The target is a plasmid stabilization protein from Alphaproteobacteria, and the binder is an antibody Fv.

Target sequence, possibly one domain of the protein: MKTVEIKQRAMDDLREISDYIARDDPSQAESYIAELLKRIAWVGDNPLLYRVRLRWKYDLRIAHHGRYQIVYRADDVSVVILRVAHSSRDLNALLEEIE

Starting antibody: VH: QVQLQQSGAELVKPGASVKLSCKASGYTFAGYEMYWVKQRPGQGLEWIGEIWPYDGETNFNEKFKSKATLTVDKSSSTAYMQLSSLTSEDSAVYYCTRQGIKHYWGQGTLVTVSA VL: DIQMTQSPASLSVSVGETVTITCRASENINKLLAWYQQKQGKSPQLLVYAASKLADGVPSRFSGSGSGTQYSLKINSLQSEDFGSYYCQHSNENTVTFGGGTKLEIK

Predicted complex (target, then binder):
Amino acid sequence: MKTVEIKQRAMDDLREISDYIARDDPSQAESYIAELLKRIAWVGDNPLLYRVRLRWKYDLRIAHHGRYQIVYRADDVSVVILRVAHSSRDLNALLEEIE
Amino acid sequence: QVQLQQSGAELVKPGASVKLSCKASGYTFAGYEMYWVKQRPGQGLEWIGEIWPYDGETNFNEKFKSKATLTVDKSSSTAYMQLSSLTSEDSAVYYCTRQGIKHYWGQGTLVTVSA
Amino acid sequence: DIQMTQSPASLSVSVGETVTITCRASENINKLLAWYQQKQGKSPQLLVYAASKLADGVPSRFSGSGSGTQYSLKINSLQSEDFGSYYCQHSNENTVTFGGGTKLEIK
Repeated sequence: MKTVEIKQRAMDDLREISDYIARDDPSQAESYIAELLKRIAWVGDNPLLYRVRLRWKYDLRIAHHGRYQIVYRADDVSVVILRVAHSSRDLNALLEEIE
Repeated sequence: QVQLQQSGAELVKPGASVKLSCKASGYTFAGYEMYWVKQRPGQGLEWIGEIWPYDGETNFNEKFKSKATLTVDKSSSTAYMQLSSLTSEDSAVYYCTRQGIKHYWGQGTLVTVSA
Repeated sequence: DIQMTQSPASLSVSVGETVTITCRASENINKLLAWYQQKQGKSPQLLVYAASKLADGVPSRFSGSGSGTQYSLKINSLQSEDFGSYYCQHSNENTVTFGGGTKLEIK
């Protein structure tokens, strides 16, 4: 099992998603974030299951959970979660903000 | 150093089949899709299809779905393409390519179909 | 399926001139577009990825631009080694599509 790292920007993304949902339904926000975190853990256990979809500074892979996309990279020792975003978002624009 | 080494040129008769190989080295074979591309003499590039070596799942350009069969042997890090029922329209250079932030292409395999 | 229309099909220009090659997609491809150069008898070589990012080792006289359905490759101050064929490529999770190509000939 590889080490899973969630970058600060992805943590901020999760918080923004939680805040957005909580405006209407706080308990749904909590449960949905738990679902996203479960999916992230599953990605850590299955890092090569998702194909390379974007070519940026890294070979980026995308896992889906509902209408949200989990953008990550994997190497021999780790899985790094870079962004979590609604599928309607322009991924290239999101990735330009990553250092 | 990543390398994609393709099998040698083929001269075949109409109606026959041919199996082309592409041996990969220098990267984790199972972690990247392998693509196959056709180029007829003096013409452009045409995507044939792809294979995901992790589980062998394939995806094809509809034009080639009945023409090409893609397989892999993970133990030898080798991808294969079989072309069936050959006609003169199948005479081309065939490339394997692994794409990512860096792109790697095989040297190409010339297939000549002649009566 | 997504159609990629590349123009012009061929172009004859002099060293030192500026060249623009265009590629139009049949629908929004969200900058998922690459440009390749292919010299006679050689495998294609990547020039540009993500519509505007130069691949390693590519001279700065090459630049890519565009969004939505329209994309361009520009070559400033053309050099003699730039002749050959150029292709745009779009790929998504289901398909890979090449443009028809542009043959660049030096006058």

The site centers on loops and strands from Leu48 to Arg61, with helical residues such as Asn92 and Leu95 alongside. It mixes basic side chains, including Arg51, Arg53 and Arg55, with the hydrophobic Leu48, Leu49 and Trp56 and the acidic Asp59.

Antibody residues carry H: or L: for the heavy or light chain, target residues have no prefix, and numbering is sequential along each chain. Each trial mutates the baseline, the best design so far. All structures and binding outcomes here are computed, and none comes from an assay.

## Trial 1

In the H:Glu33Trp/H:Glu50Asp variant, predicted recognition of the target is far poorer than in the baseline. Both original glutamates form salt bridges with Arg51, and H:Glu33 also pairs with Arg53. Tryptophan removes a charge and aspartate has less reach, which may disrupt this network, but the variant cannot be placed reliably on the target.

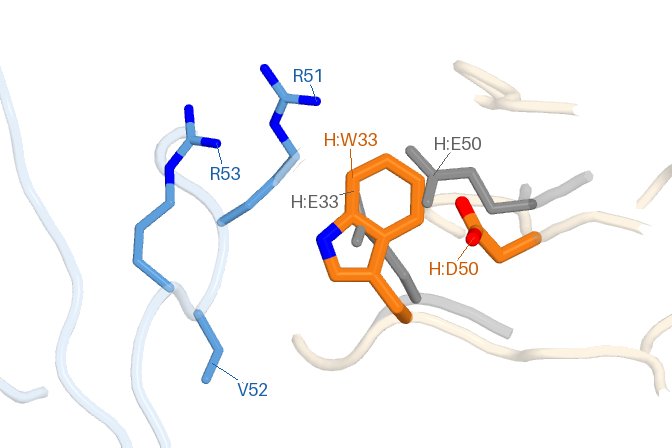
H:Glu33Trp/H:Glu50Asp near Arg51, Val52 and Arg53, with old side chains gray, new ones orange and target residues blue. Dashes in these pictures mark polar contacts in a single prediction; the description keeps to bonds found in a majority of the models.

## Trial 2

The complex formed with the antibody bearing L:Leu32Phe/L:Ala50Val/L:Asn92Asp is predicted to be much looser. In the baseline, L:Ala50 rests against Trp56, while L:Leu32 and L:Asn92 only graze the target. Larger side chains might crowd the area around Trp56, though there is no dependable structure to confirm this.

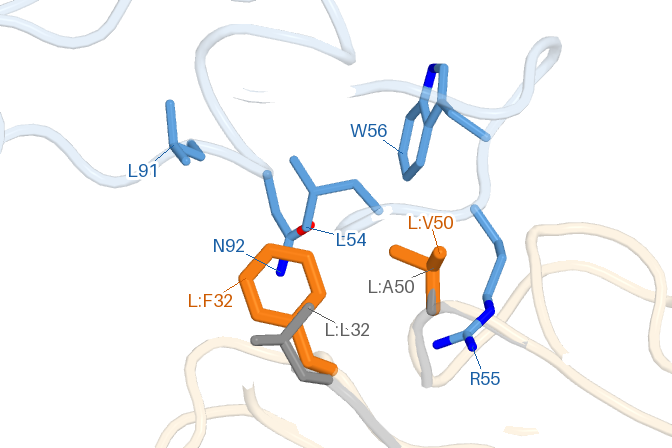
L:Leu32Phe/L:Ala50Val overlaid on the baseline pose, near Leu54, Trp56 and Asn92.

## Trial 3

As a result of H:Glu33Lys/H:Ile101Pro, predicted affinity decreases sharply. The new contacts are uncertain, but chemistry suggests two causes. Lysine puts a positive charge where glutamate pairs with Arg51 and Arg53. Proline constrains the backbone and lacks an amide hydrogen, which could compromise the backbone hydrogen bond from H:Ile101 to Asp59.

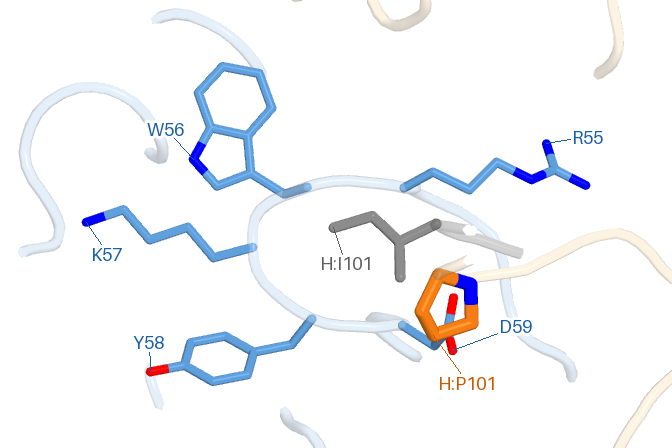
H:Ile101Pro overlaid on the baseline pose, beside Arg55 through Asp59.

## Trial 4

In the H:Trp52Ile/H:Ile101Asn variant, modelled recognition is far poorer, and no clear binding geometry emerges. In the baseline, H:Trp52 lies against Arg51, and H:Ile101 in CDR-H3 touches Trp56, Lys57 and Asp59. Removing an aromatic face while making a hydrophobic contact polar plausibly weakens packing.

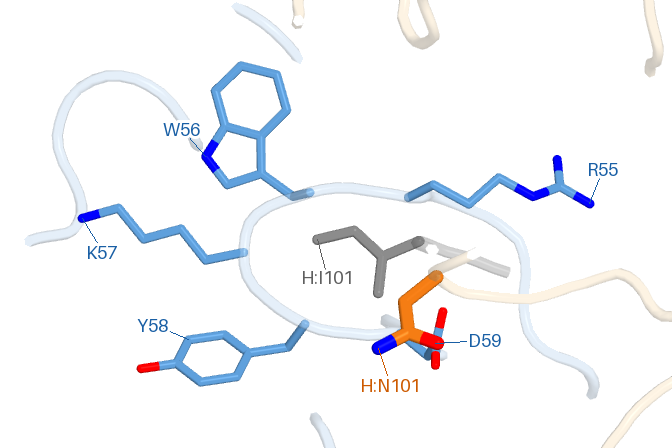
H:Ile101Asn superimposed on the baseline pose, near Trp56, Lys57 and Asp59.

## Trial 5

With H:Gly31Ile/L:Leu32Met, the complex is expected to be much looser, so the starting antibody remains the baseline. H:Gly31 hydrogen-bonds to Arg61 through its backbone, whereas L:Leu32 makes little contact. Branched isoleucine may fit poorly in place of glycine, but without a trustworthy pose the cause stays open.

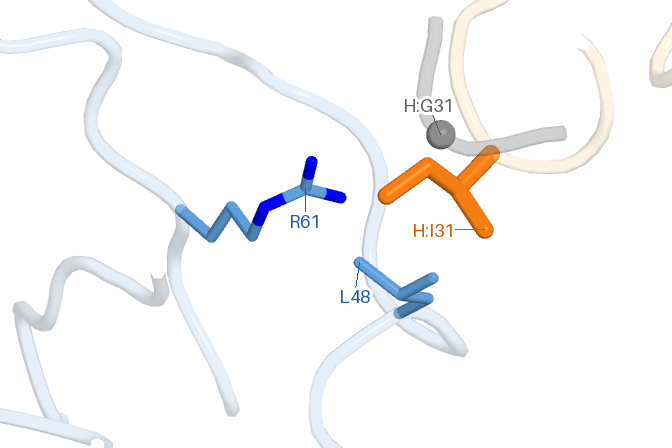
H:Gly31Ile overlaid on the baseline pose, near Leu48 and Arg61.

## Trial 6

As a result of H:Glu33Gln/H:Trp52Phe/L:Asn30Tyr, predicted affinity increases greatly, and all three mutations enter the baseline.

H:Gln33 gives up the glutamate's salt bridges but stays against Arg51, adding contact with Val52 and a hydrogen bond to its backbone. H:Phe52 spans Leu49, Tyr50 and Arg51, where tryptophan meets only Arg51. L:Tyr30 settles against Asn92, which asparagine scarcely reaches. Nearby, H:Tyr35 gains a hydrogen bond to Arg55, and H:Tyr32 moves from Val52 and Asp59 to Leu48. A better overall fit seems to outweigh the lost charge pairs, although no single mutation can take the credit.

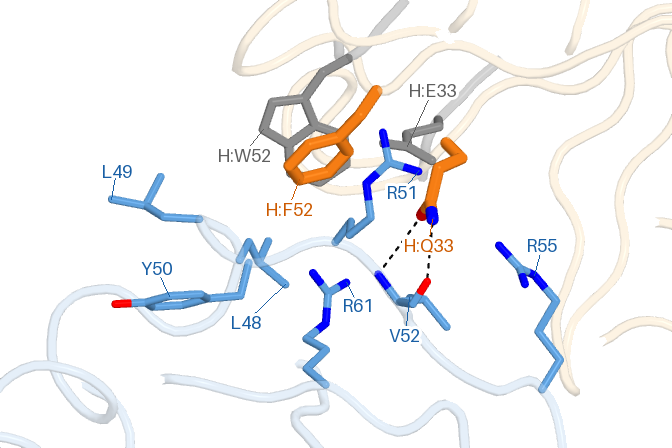
H:Trp52Phe/H:Glu33Gln beside Leu49, Tyr50, Arg51 and Val52.

## Trial 7

In the H:Tyr54Met/H:Gln99Leu variant, predicted recognition is improved, and both mutations are carried forward. H:Tyr54 now touches only Leu49, whereas methionine reaches Leu48 too, and its flexible, nonpolar chain may suit this leucine pair. Position H:99 stays at the fringe of Arg55 with either side chain, while L:Ser91 gains a hydrogen bond to that arginine.

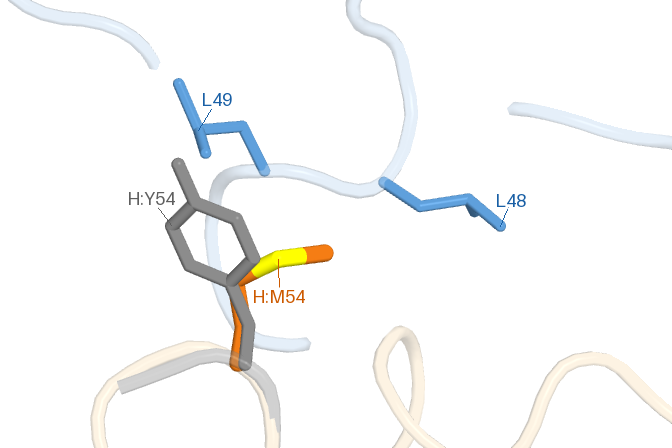
H:Tyr54Met beside Leu48 and Leu49.

## Trial 8

The complex with the antibody bearing H:Glu50Tyr/L:Ser91Asp is predicted to be looser than with the baseline. H:Tyr50 touches Arg51 but cannot keep the glutamate's salt bridge, and H:Gln33 loses its packing against Val52. L:Asp91 turns a hydrogen bond to Arg55 into a salt bridge, and Arg51 finds other partners, including H:Glu57. These gains apparently fail to repay the losses, suggesting that the placement of a charge pair matters.

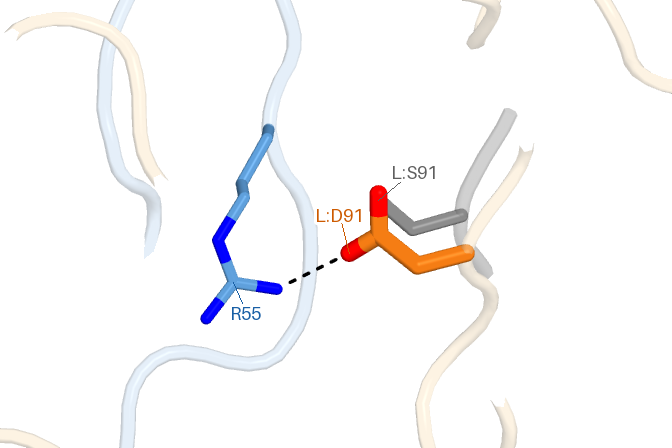
L:Ser91Asp beside Arg55.

## Trial 9

As a result of H:Phe52Arg/H:Lys102Arg, computed affinity falls steeply. H:Phe52 covers Leu49, Tyr50 and Arg51, while H:Lys102 is peripheral. The variant has no reliable pose, but replacing an aromatic ring with a positive charge next to Arg51 is a plausible source of harm.

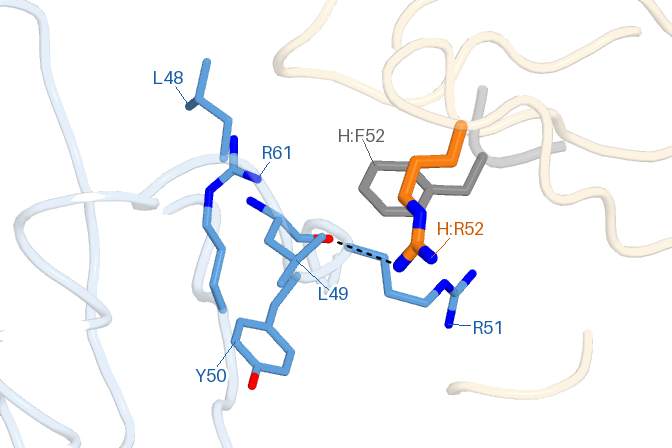
H:Phe52Arg near Leu49, Tyr50, Arg51 and Arg61.

## Trial 10

In the H:Gln33Glu/L:Tyr30Asn variant, which restores two starting residues, predicted recognition is far poorer. H:Glu33 keeps the hydrogen bond to the Val52 backbone but loses packing there, and its original salt bridges do not return. L:Asn30 still meets Asn92. Such small changes do not explain so large a drop, though burying an unpaired charge could be costly.

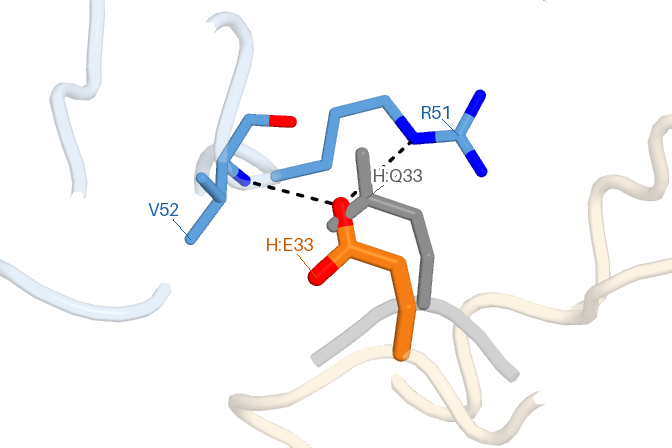
H:Gln33Glu beside Arg51 and Val52.

## Trial 11

With H:Tyr32Glu/H:Gly100Trp, the modelled complex is much looser. H:Glu32 trades contact with Leu48 for a salt bridge to Arg61, but sits near the similarly charged Asp59. H:Trp100 engages Arg55 and Trp56, where glycine contributes little contact. Meanwhile, H:Lys102 approaches the positive Arg61, and L:Ser91 loses its bond to Arg55. Repulsion and rearrangement may outweigh the added packing.

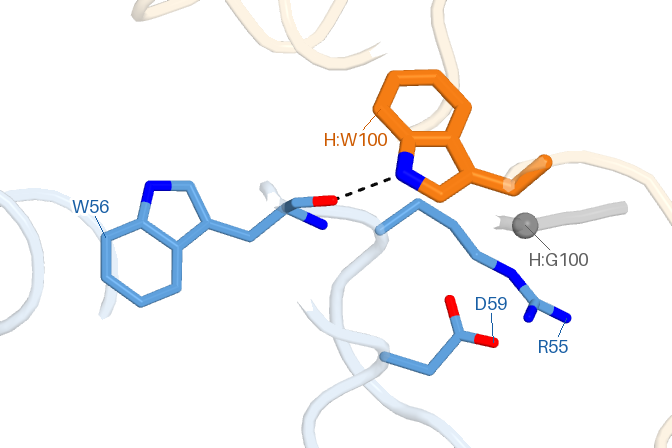
H:Gly100Trp near Arg55, Trp56 and Asp59.

## Trial 12

After H:Tyr32Trp/L:Tyr30Thr/L:Leu32Tyr, predicted affinity roughly holds, and the baseline is unchanged. H:Trp32 keeps Leu48 and adds Val52 and Asp59, while L:Thr30 largely withdraws from Asn92. L:Tyr32 retains Trp56, exchanges Leu95 for Leu54 and hydrogen-bonds to Asn92. The larger aromatics may compensate for the smaller threonine.

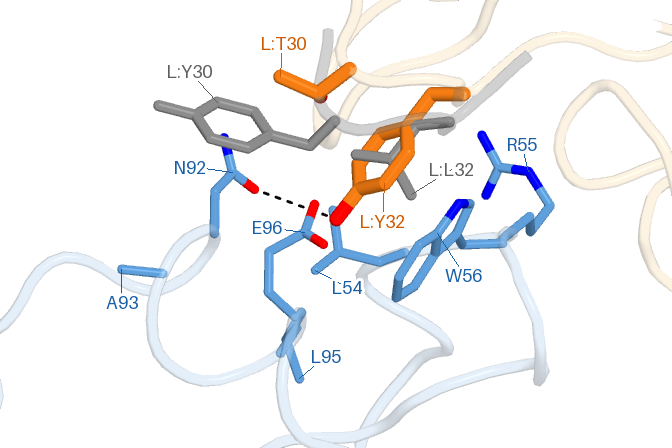
L:Leu32Tyr/L:Tyr30Thr near Leu54, Trp56, Asn92 and Leu95.

## Trial 13

In the H:Gly31Ser/L:Ser91His variant, computed recognition is far poorer. H:Ser31 preserves the backbone bond to Arg61 and touches Leu48, which H:Thr28 releases. L:His91 still hydrogen-bonds to Arg55 and adds packing against it. These contacts do not account for the loss, though glycine may permit a backbone shape that other residues strain.

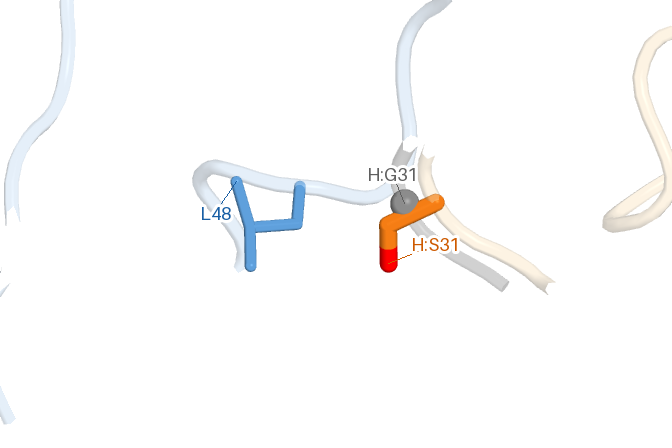
H:Gly31Ser beside Leu48.

## Trial 14

The complex with the antibody bearing H:Tyr35Gln/H:Ile101Tyr is predicted to be tighter, and this variant becomes the baseline. H:Gln35 gives up the tyrosine's packing and hydrogen bond with Arg55. That arginine also loses L:Ser91 but gains a salt bridge with H:Glu50, perhaps because the smaller glutamine leaves room. H:Tyr101 lies against Tyr58 and Asp59, where isoleucine meets Lys57 and Tyr58. The new charge pair, the aromatic surface or both could explain the gain.

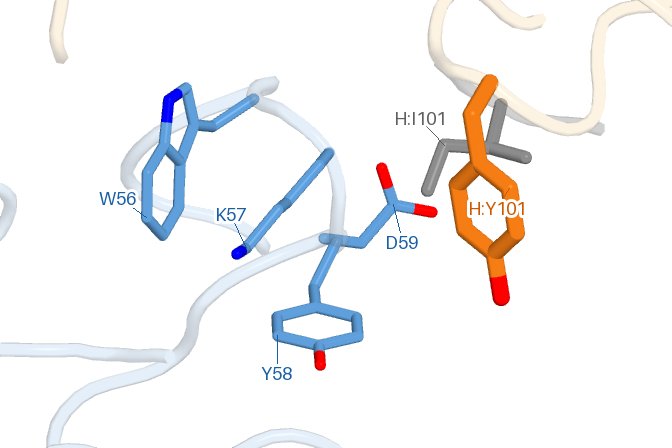
H:Ile101Tyr near Trp56, Lys57, Tyr58 and Asp59.

## Trial 15

As a result of H:Gln33Trp/L:Tyr30Asn, predicted affinity decreases greatly. Both positions keep their target partners, but their neighbors change. H:Glu57 replaces H:Glu50 in pairing with Arg51, H:Phe52 loses Leu49, and L:Leu32 loses Leu95. The bulky tryptophan may disturb its surroundings, yet L:Tyr30Asn also appears in trial 10 and could contribute to both losses.

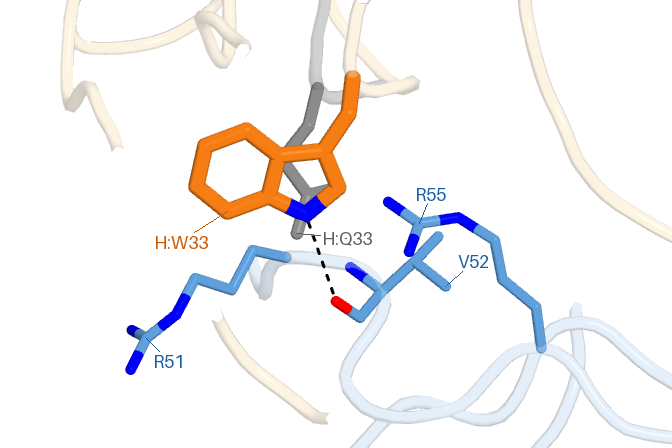
H:Gln33Trp near Arg51, Val52 and Arg55.

## The final design

The best design comes from trial 14 and is predicted to bind far better than the starting antibody, with a confidently modelled interface. It carries H:Glu33Gln/H:Tyr35Gln/H:Trp52Phe/H:Tyr54Met/H:Gln99Leu/H:Ile101Tyr/L:Asn30Tyr.

Final sequence: VH: QVQLQQSGAELVKPGASVKLSCKASGYTFAGYQMQWVKQRPGQGLEWIGEIFPMDGETNFNEKFKSKATLTVDKSSSTAYMQLSSLTSEDSAVYYCTRLGYKHYWGQGTLVTVSA VL: DIQMTQSPASLSVSVGETVTITCRASENIYKLLAWYQQKQGKSPQLLVYAASKLADGVPSRFSGSGSGTQYSLKINSLQSEDFGSYYCQHSNENTVTFGGGTKLEIK

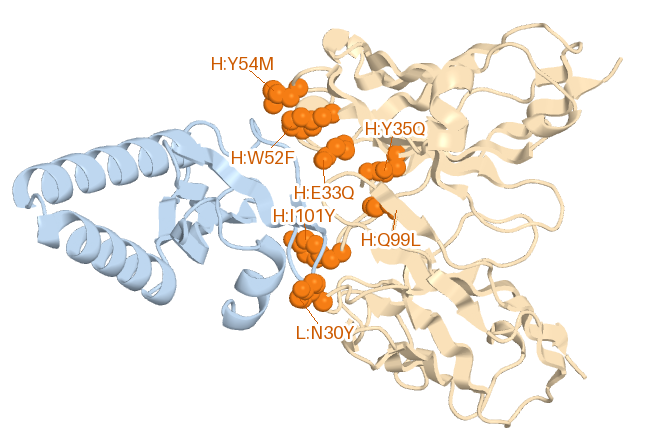
The whole final complex, with the target pale blue, the antibody pale orange and side chains that differ from the start as orange spheres.

## What this target wants

Because every trial combines mutations, preferences at single positions remain inferences. Around Arg51, the predictions favor a mixed surface: acidic H:Glu50 pairing with Arg51 and Arg55, neutral H:Gln33 bonding to the Val52 backbone, and aromatic H:Phe52 covering Leu49 through Arg51. They also favor nonpolar contact with Leu48 and Leu49, supplied by an aromatic at H:32 and methionine at H:54, while H:Gly31 offers its backbone to Arg61.

Across the rest of the site, they favor H:Tyr101 against Tyr58 and Asp59, together with glutamine at H:35. In the light chain, small L:Ala50 and hydrophobic L:Leu32 meet Trp56, and acidic L:Glu93 pairs with Arg53. Asn92 is served by a tyrosine at L:30, or possibly at L:32.

The predictions disfavor variants with a positive charge facing Arg51, charge or bulk at H:33, an acid near Asp59, or replacement of H:Glu50 or H:Gly31. Although the site is rich in arginine, they favor well-placed acids amid close, neutral packing over simply adding negative charge.